Mutating an antibody Fv against transcription elongation factor Spt4

The target is Spt4, with this sequence: MAAKKPSACGECHLVLADGVDQCPRHPSSRVSSDWNGYVIIMQPNRSEIAKRLQVELPGKYALKVNIN

The starting Fv has these heavy and light chains: VH: QVQLVQSGAEVKKPGSSVKVSCKASGGSISNYFISWVRQAPGQGLEWMGWILSMKRATNYAQKFQGRVIITADESSNTAYMELNSLKSEDTAVYYCAKLLQDKDENGFLRLVAAFDIWGQGTMVTVSS VL: DIVLTQTPLSLPVSLGDQASISCRSSQSLVDIEGDNLLHWYLQKPGQSPKLLIYKASNRFSGVPDRFSGSGSGTDFTLKISRVEAEDLGVYFCSQGFDLDSITFGAGTKLELK

Predicted complex (target, then binder):
């Protein structure tokens, strides 16, 4: 009935596919479904937000990820 | 509803600086990307940069890198744009504008470089 | 930088006419989810620009349904099905991949014949 909110990586903020509970780049990092806002980054080497998040790959990235 | 109100018109000499304010109401500036866009008389629109104050992140257009400083003061809910080393070519109306937070089909908010709320504009005239 | 080319630069109309404005991008504006990141604004004399259409075809809140956007990739069109006096002004397209290097078209002035 209620759809699960996808998780995001607590380290790189990557928004994961539905049902995925482990970040492919940071397998030991915590993930969370408690995240807000996102950007889609096409050219991370030119993106100020990508620099802040320290990401090098295109993708969908959460702005805030809360890890409890 | 969000509103952006800017400081009044300014007349400046070449070589000086100007600092334009943009006060938000109806929402916290910390939640927004605030962008600055200018328009010379009879000309088109030119993006200068943006700030996201909650991440302390800025991004400047290459043309203005080194001359523009965009800041925000969360306690006064106000963004600022400072342009240094003014030239006559900098005569323009300066706008602040908020980036759209677009709710997708699943209810998540995507940041999109569309400007949904604009300030009223601040005329800056640079003349000798 | 991505260059946006608008045509025509001036569009004389009579009230009640259909109007069509083109915006062509120097490169594709499609993102990894298939959205076209092209936006349209109207600026009336003495006023700030106002958002009309975002992501090529989505009408912004409060925008009348006589405005429609279409196109994909590099070619985009804004249409007004029946021009009213309040629609007169300058129309701009814009883009901003990765929230970076945001650019605008030169504008199309919609004016009475």
């Amino acid at each position: 009935m209620a759809a699960k909110k996808p998780s995001a990586c607590g380290e790189c903020h990557l928004v994961l596919a539905d049902g995925v509970d482990q970040c492919p780049r940071h397998p030991s990092s915590r993930v969370s479904s408690d995240w807000n806002g996102y950007v889609i980054i096409m050219q991370p080497n030119r993106s100020e937000i990508a620099k802040r998040l320290q990401v090098e790959l295109p993708g969908k990235y959460a702005l805030k990820v809360n890890i409890n | 509803q969000v509103q952006l109100v800017q400081s009044g018109a300014e007349v400046k000499k070449p070589g000086s600086s100007v600092k334009v304010s943009c006060k938000a109401s109806g929402g916290s500036i910390s939640n927004y990307f605030i962008s600055w866009v200018r328009q010379a008389p009879g000309q088109g629109l030119e993006w200068m940069g943006w700030i996201l104050s909650m991440k302390r992140a800025t991004n400047y257009a290459q043309k203005f890198q080194g001359r523009v400083i965009i800041t925000a003061d969360e306690s006064s809910n106000t963004a600022y744009m400072e342009l240094n080393s003014l030239k006559s070519e900098d005569t323009a109306v300066y706008y602040c504008a908020k980036l759209l937070q677009d709710k997708d089909e699943n209810g998540f908010l995507r940041l999109v470089a569309a400007f949904d709320i604009w300030g009223q504009g601040t005329m800056v005239t640079v003349s000798s | 930088d991505i260059v946006l080319t608008q045509t025509p630069l001036s569009l004389p109309v009579s009230l009640g006419d259909q109007a069509s404005i083109s915006c062509r991008s120097s490169q594709s504006l499609v993102d990894i989810e298939g959205d076209n990141l092209l936006h349209w604004y109207l600026q009336k004399p003495g006023q700030s620009p106002k958002l009309l259409i975002y992501k090529a075809s989505n009408r912004f809140s409060g925008v009348p349904d006589r405005f429609s956007g279409s196109g994909s990739g590099t070619d985009f069109t804004l249409k007004i099905s029946r021009v009213e006096a309040e629609d007169l002004g300058v129309y701009f397209c814009s883009q901003g991949f990765d929230l970076d290097s945001i650019t605008f078209g030169a504008g199309t002035k919609l004016e009475l014949k």

Numbering runs sequentially along each chain, without an antibody scheme. All structures and binding outcomes here come from prediction, and none from experiment.

The site includes a Spt4 strand running from Tyr38 to Ile41, the loop after it with Met42, Gln43 and Arg46, and a helix carrying Glu48, Ile49 and Arg52. Lys60 and Leu63 also contribute. In the starting model, CDR-H3 pairs with the strand through its backbone, CDR-H2 lies against the helix, and the light chain covers Ile40, Met42 and the neighbouring loop. Each step mutates the template, meaning the best design so far, and is compared with it.

Step 1 combines heavy-chain L109S and R110A in CDR-H3, and the predicted effect is negative. Ser109 keeps the backbone hydrogen bond that Leu109 makes with Spt4 Tyr38. Arg110 lies against both Tyr38 and Ile40, whereas the short alanine reaches only Tyr38. Light-chain Phe97 gains contact with Spt4 Gln43. Reduced coverage of the strand may be the cost, but the two mutations cannot be separated.

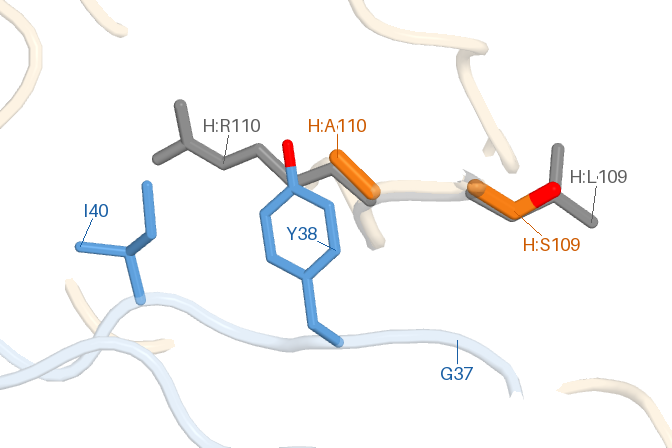
Heavy-chain L109S and R110A near Spt4 Gly37, Tyr38 and Ile40, with old side chains in gray, new ones in orange and target residues in blue. Throughout, dashed lines are the polar contacts of just the one model drawn; the text follows the consensus of the predictions, so the two can differ.

Step 2, light-chain D31T in CDR-L1, gives a poorer predicted binder. Asp31 rests against Spt4 Met42, while threonine only grazes Met42 and Ile40, perhaps because its branched shape fits less well. Heavy-chain Lys55 also loses its backbone hydrogen bond to Spt4 Arg52.

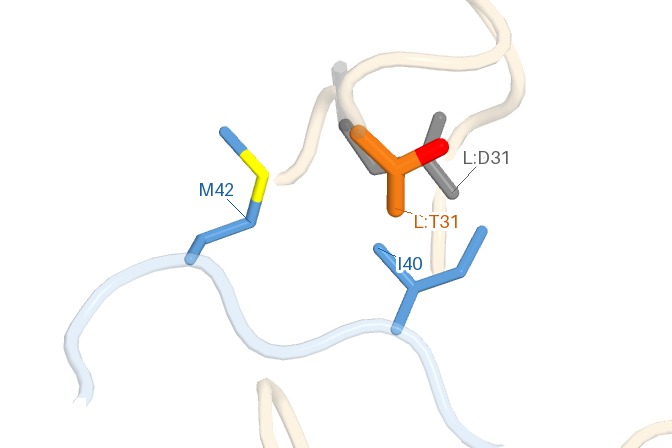
Light-chain D31T beside Spt4 Ile40 and Met42.

Step 3 makes heavy-chain N59L in CDR-H2, and the prediction is essentially unchanged. Asparagine and leucine are similar in size and both touch Spt4 Glu48, so this contact seems not to need a polar group. The bond from heavy-chain Lys55 to Arg52 disappears again, suggesting that its loss alone matters little. The template keeps Asn59.

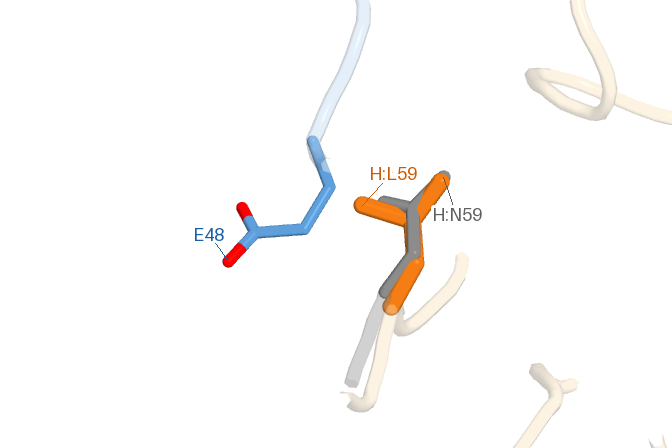
Heavy-chain N59L beside Spt4 Glu48.

In step 4, light-chain D98Y in CDR-L3, the modelled interaction gets weaker. Asp98 fits against Spt4 Ile41 and Met42 and hydrogen-bonds to the backbone of Met42 and Gln43. Tyrosine touches Met42 and Gln43 but loses the bonds and the Ile41 contact. A compact carboxylate is a good acceptor for backbone NH groups, a role the aromatic ring probably cannot fill.

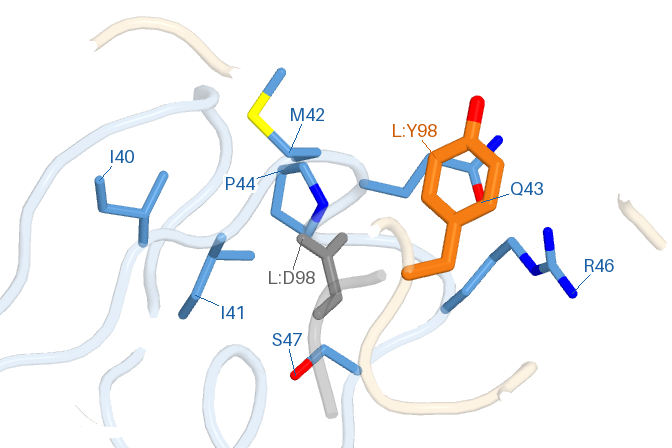
Light-chain D98Y beside Spt4 Ile41, Met42 and Gln43.

Step 5 pairs heavy-chain F108L with light-chain D31N and comes out behind in the prediction. In CDR-H3, Leu108 meets the same Spt4 residues as phenylalanine: Lys5, Pro6, Trp35 and Tyr38. Asn31 likewise stays against Met42. Light-chain Glu33 gains a hydrogen bond to Tyr38 and contact with Tyr38 and Lys60, while heavy-chain Arg110 leaves Ile40. These shifts offer no clear explanation. Either the lost ring or the lost charge could be responsible.

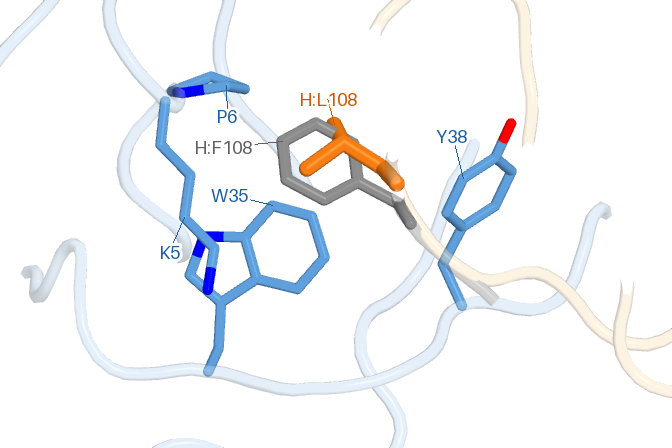
Heavy-chain F108L among Spt4 Lys5, Pro6, Trp35 and Tyr38.

Step 6 is light-chain D100E in CDR-L3, with a neutral predicted effect. Asp100 forms a salt bridge with Spt4 Arg46. The longer glutamate gives this up, lying along Arg46 and Ser47 and hydrogen-bonding to the Glu48 backbone. One polar arrangement apparently substitutes for the other, and Asp100 stays.

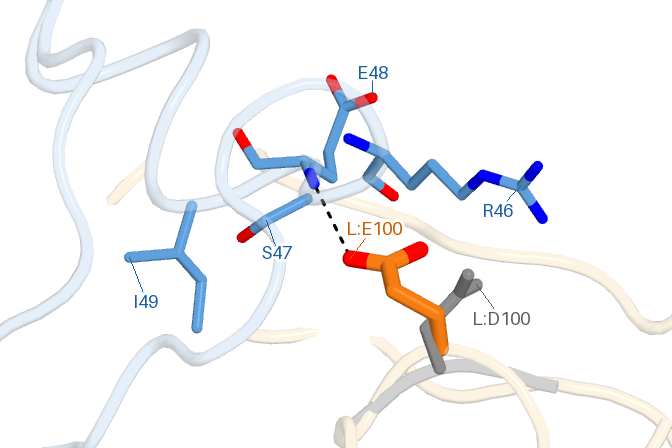
Light-chain D100E beside Spt4 Arg46, Ser47 and Glu48.

With light-chain V30T in step 7, the design stays about level in the prediction. This CDR-L1 position only brushes Spt4 Met42 with either residue. Replacing a methyl with a hydroxyl preserves the shape and probably goes unnoticed so far out on the rim. The template is unchanged.

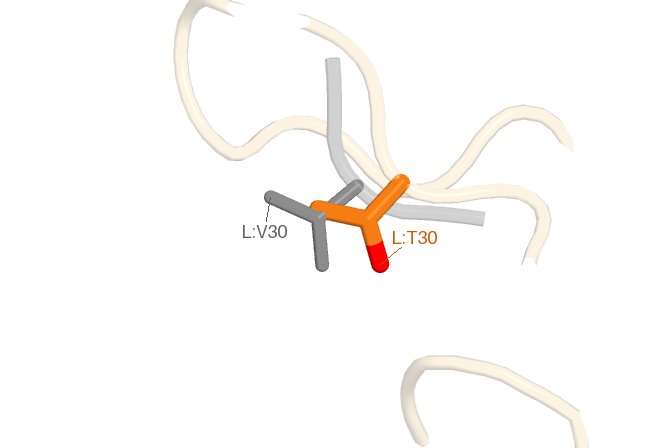
Light-chain V30T, with no target residue close enough to be drawn.

Step 8 introduces light-chain D98N, and the result is a poorer predicted binder. Although nearly the same shape as aspartate, asparagine touches only Spt4 Gln43 and makes none of the hydrogen bonds to the loop backbone. Heavy-chain Lys55 loses its bond to Arg52, and heavy-chain Leu111 leaves Leu63. Size alone seems insufficient at position 98: the amide removes the charge and replaces an acceptor oxygen with a donor.

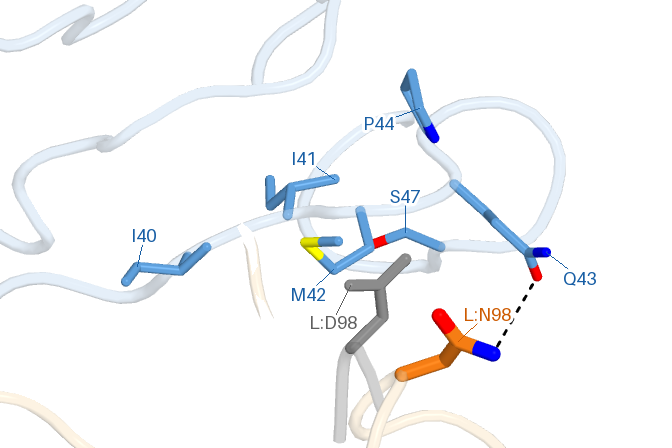
Light-chain D98N beside Spt4 Ile41, Met42 and Gln43.

For step 9, light-chain D98W, the predicted effect is strongly negative. Tryptophan also contacts only Spt4 Gln43, without the backbone bonds. Heavy-chain Lys55 loses its hydrogen bond to the Leu63 backbone, and heavy-chain Leu111 shifts from Leu63 to Val39. The bulky indole may disturb the wider fit as well as removing the carboxylate.

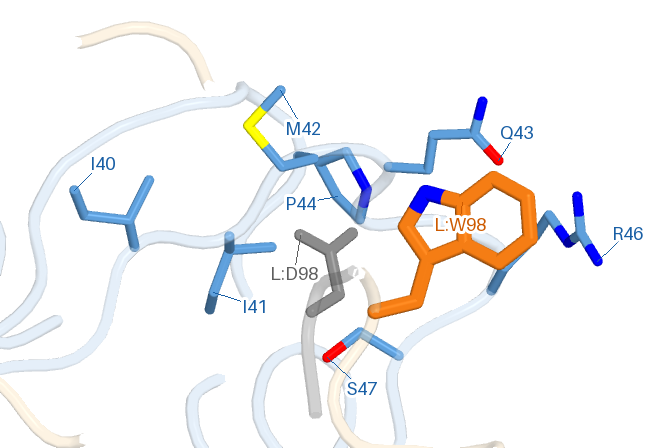
Light-chain D98W beside Spt4 Ile41, Met42, Gln43 and Arg46.

Step 10 combines heavy-chain R110K and V112I in CDR-H3 and comes out ahead in the prediction. Lys110 keeps the positive charge and the contact with Spt4 Tyr38, but no longer reaches Ile40. Position 112 has no consistent target contact as either valine or isoleucine. Light-chain Glu33 now leans on Tyr38 and hydrogen-bonds to it. That may help, although the same bond appears in step 5 without an overall gain. Neither mutation can take the credit alone, and both enter the template.

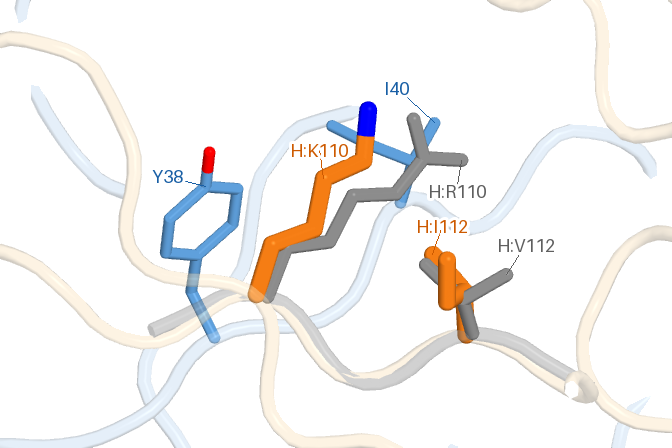
Heavy-chain R110K and V112I, shown with Spt4 Tyr38 and Ile40.

Step 11 makes heavy-chain K110G with light-chain D100S, and the modelled interaction gets much weaker. Lacking a side chain, Gly110 scarcely meets Spt4 Tyr38. Asp100 is only loosely near Arg46 and Ser47 in this template, whereas serine contacts Arg46 and hydrogen-bonds to its backbone. Light-chain Glu33 loses both its bond and its packing with Tyr38, and light-chain Leu99 leaves Val39. The losses along the strand point toward glycine, which may also loosen CDR-H3, but serine cannot be ruled out.

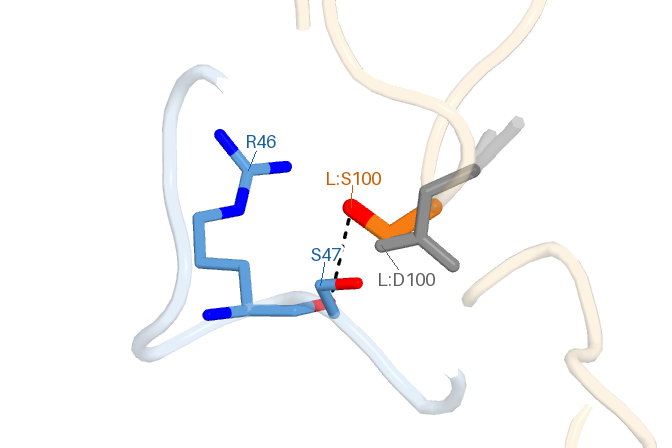
Light-chain D100S beside Spt4 Arg46 and Ser47.

Step 12, light-chain L99I in CDR-L3, makes little difference to the prediction. Leucine sits against Spt4 Val39, and its branched isomer makes only glancing contact. The position appears to tolerate some change in hydrophobic shape. Leu99 remains in the template.

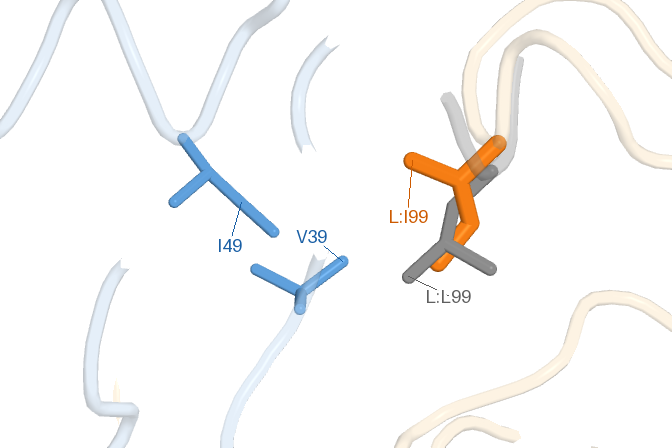
Light-chain L99I near Spt4 Val39 and Ile49.

Step 13 brings together heavy-chain D104V and K110I in CDR-H3, giving a far poorer predicted binder. In the template, Asp104 hydrogen-bonds to Spt4 Tyr38 and Lys110 lies against it. The mutant cannot be placed reliably on the target, so its contacts are unknown. Valine cannot make the side-chain bond, and two branched hydrophobic residues may reshape the loop, but either mutation could dominate.

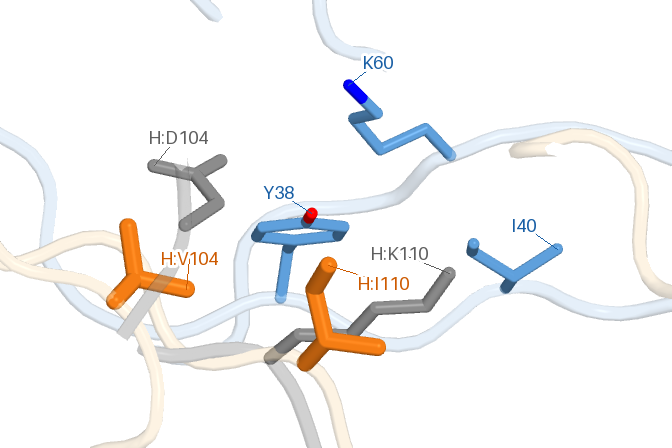
Heavy-chain K110I and D104V, shown with Spt4 Tyr38, Ile40 and Lys60.

Step 14, light-chain D98T, falls behind in the prediction. Threonine retains contact with Spt4 Gln43 but loses Ile41, Met42 and the backbone hydrogen bonds. Small polar and large aromatic replacements thus share the same losses, which suggests that the loop needs the charge and geometry of aspartate.

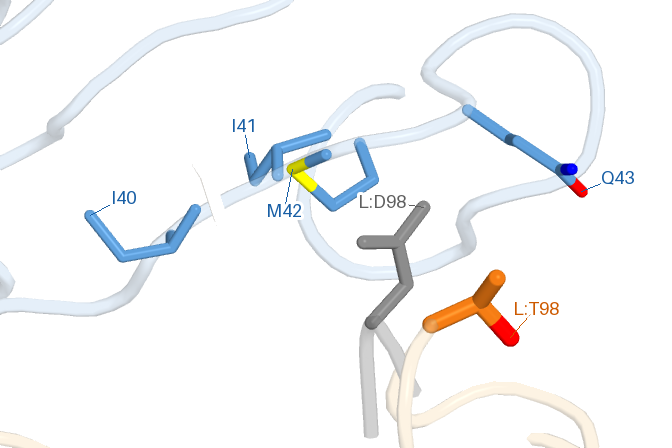
Light-chain D98T beside Spt4 Ile40, Ile41, Met42 and Gln43.

In step 15, heavy-chain K55L in CDR-H2, the modelled interaction gets much stronger. Lys55 hydrogen-bonds to the backbone of Spt4 Leu63. Leucine gives up that bond and nestles against Ile49 and Leu63, while its own backbone stays bonded to Arg52. Heavy-chain Phe33 also comes into contact with Leu63. The likely reason is that a nonpolar side chain suits this hydrophobic patch better than a charged one, especially beside the positive Arg52. Leu55 joins the template.

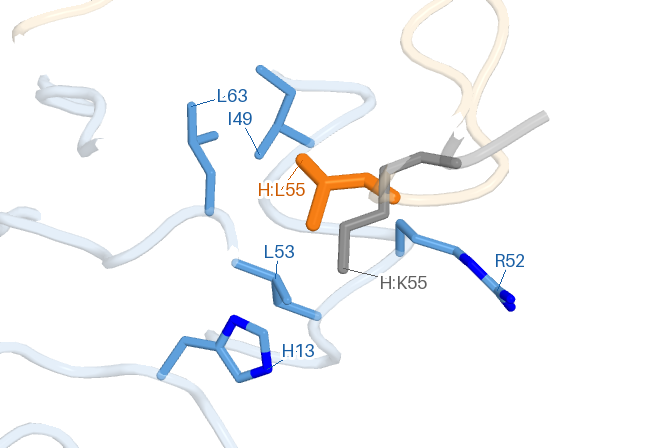
Heavy-chain K55L among Spt4 His13, Ile49, Arg52, Leu53 and Leu63.

The best design overall carries heavy-chain K55L, R110K and V112I with the original light chain. It is a far better predicted binder than the start, and its interface is modelled with confidence.

Its sequence is: VH: QVQLVQSGAEVKKPGSSVKVSCKASGGSISNYFISWVRQAPGQGLEWMGWILSMLRATNYAQKFQGRVIITADESSNTAYMELNSLKSEDTAVYYCAKLLQDKDENGFLKLIAAFDIWGQGTMVTVSS VL: DIVLTQTPLSLPVSLGDQASISCRSSQSLVDIEGDNLLHWYLQKPGQSPKLLIYKASNRFSGVPDRFSGSGSGTDFTLKISRVEAEDLGVYFCSQGFDLDSITFGAGTKLELK

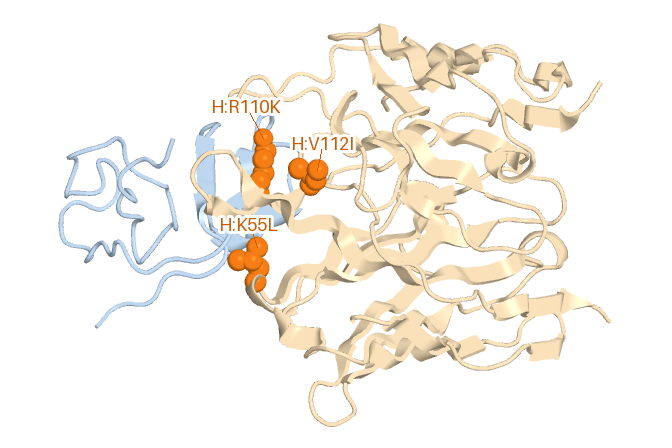
The final complex, with Spt4 in pale blue, the Fv in pale orange and the side chains that differ from the start as orange spheres.

Against Spt4, the predictions favor hydrophobic cover over Ile49 and Leu63, most clearly from leucine at heavy-chain 55, together with a compact carboxylate, light-chain Asp98, facing the backbone of Met42 and Gln43. They also favor keeping the arrangement around Tyr38: backbone pairing from heavy-chain Leu109 and Leu111, hydrogen bonds from heavy-chain Asp104 and light-chain Glu33, and packing from heavy-chain Phe108 and Lys110. A long, basic side chain looks preferable at heavy-chain 110, although that evidence comes entirely from paired mutations.

Heavy-chain 59 and light-chain 30, 99 and 100 each accept a replacement of similar size with little predicted change. The predictions argue against neutral or bulky residues at light-chain 98, threonine in place of light-chain Asp31, and combinations that strip away the side chains surrounding Spt4 Tyr38.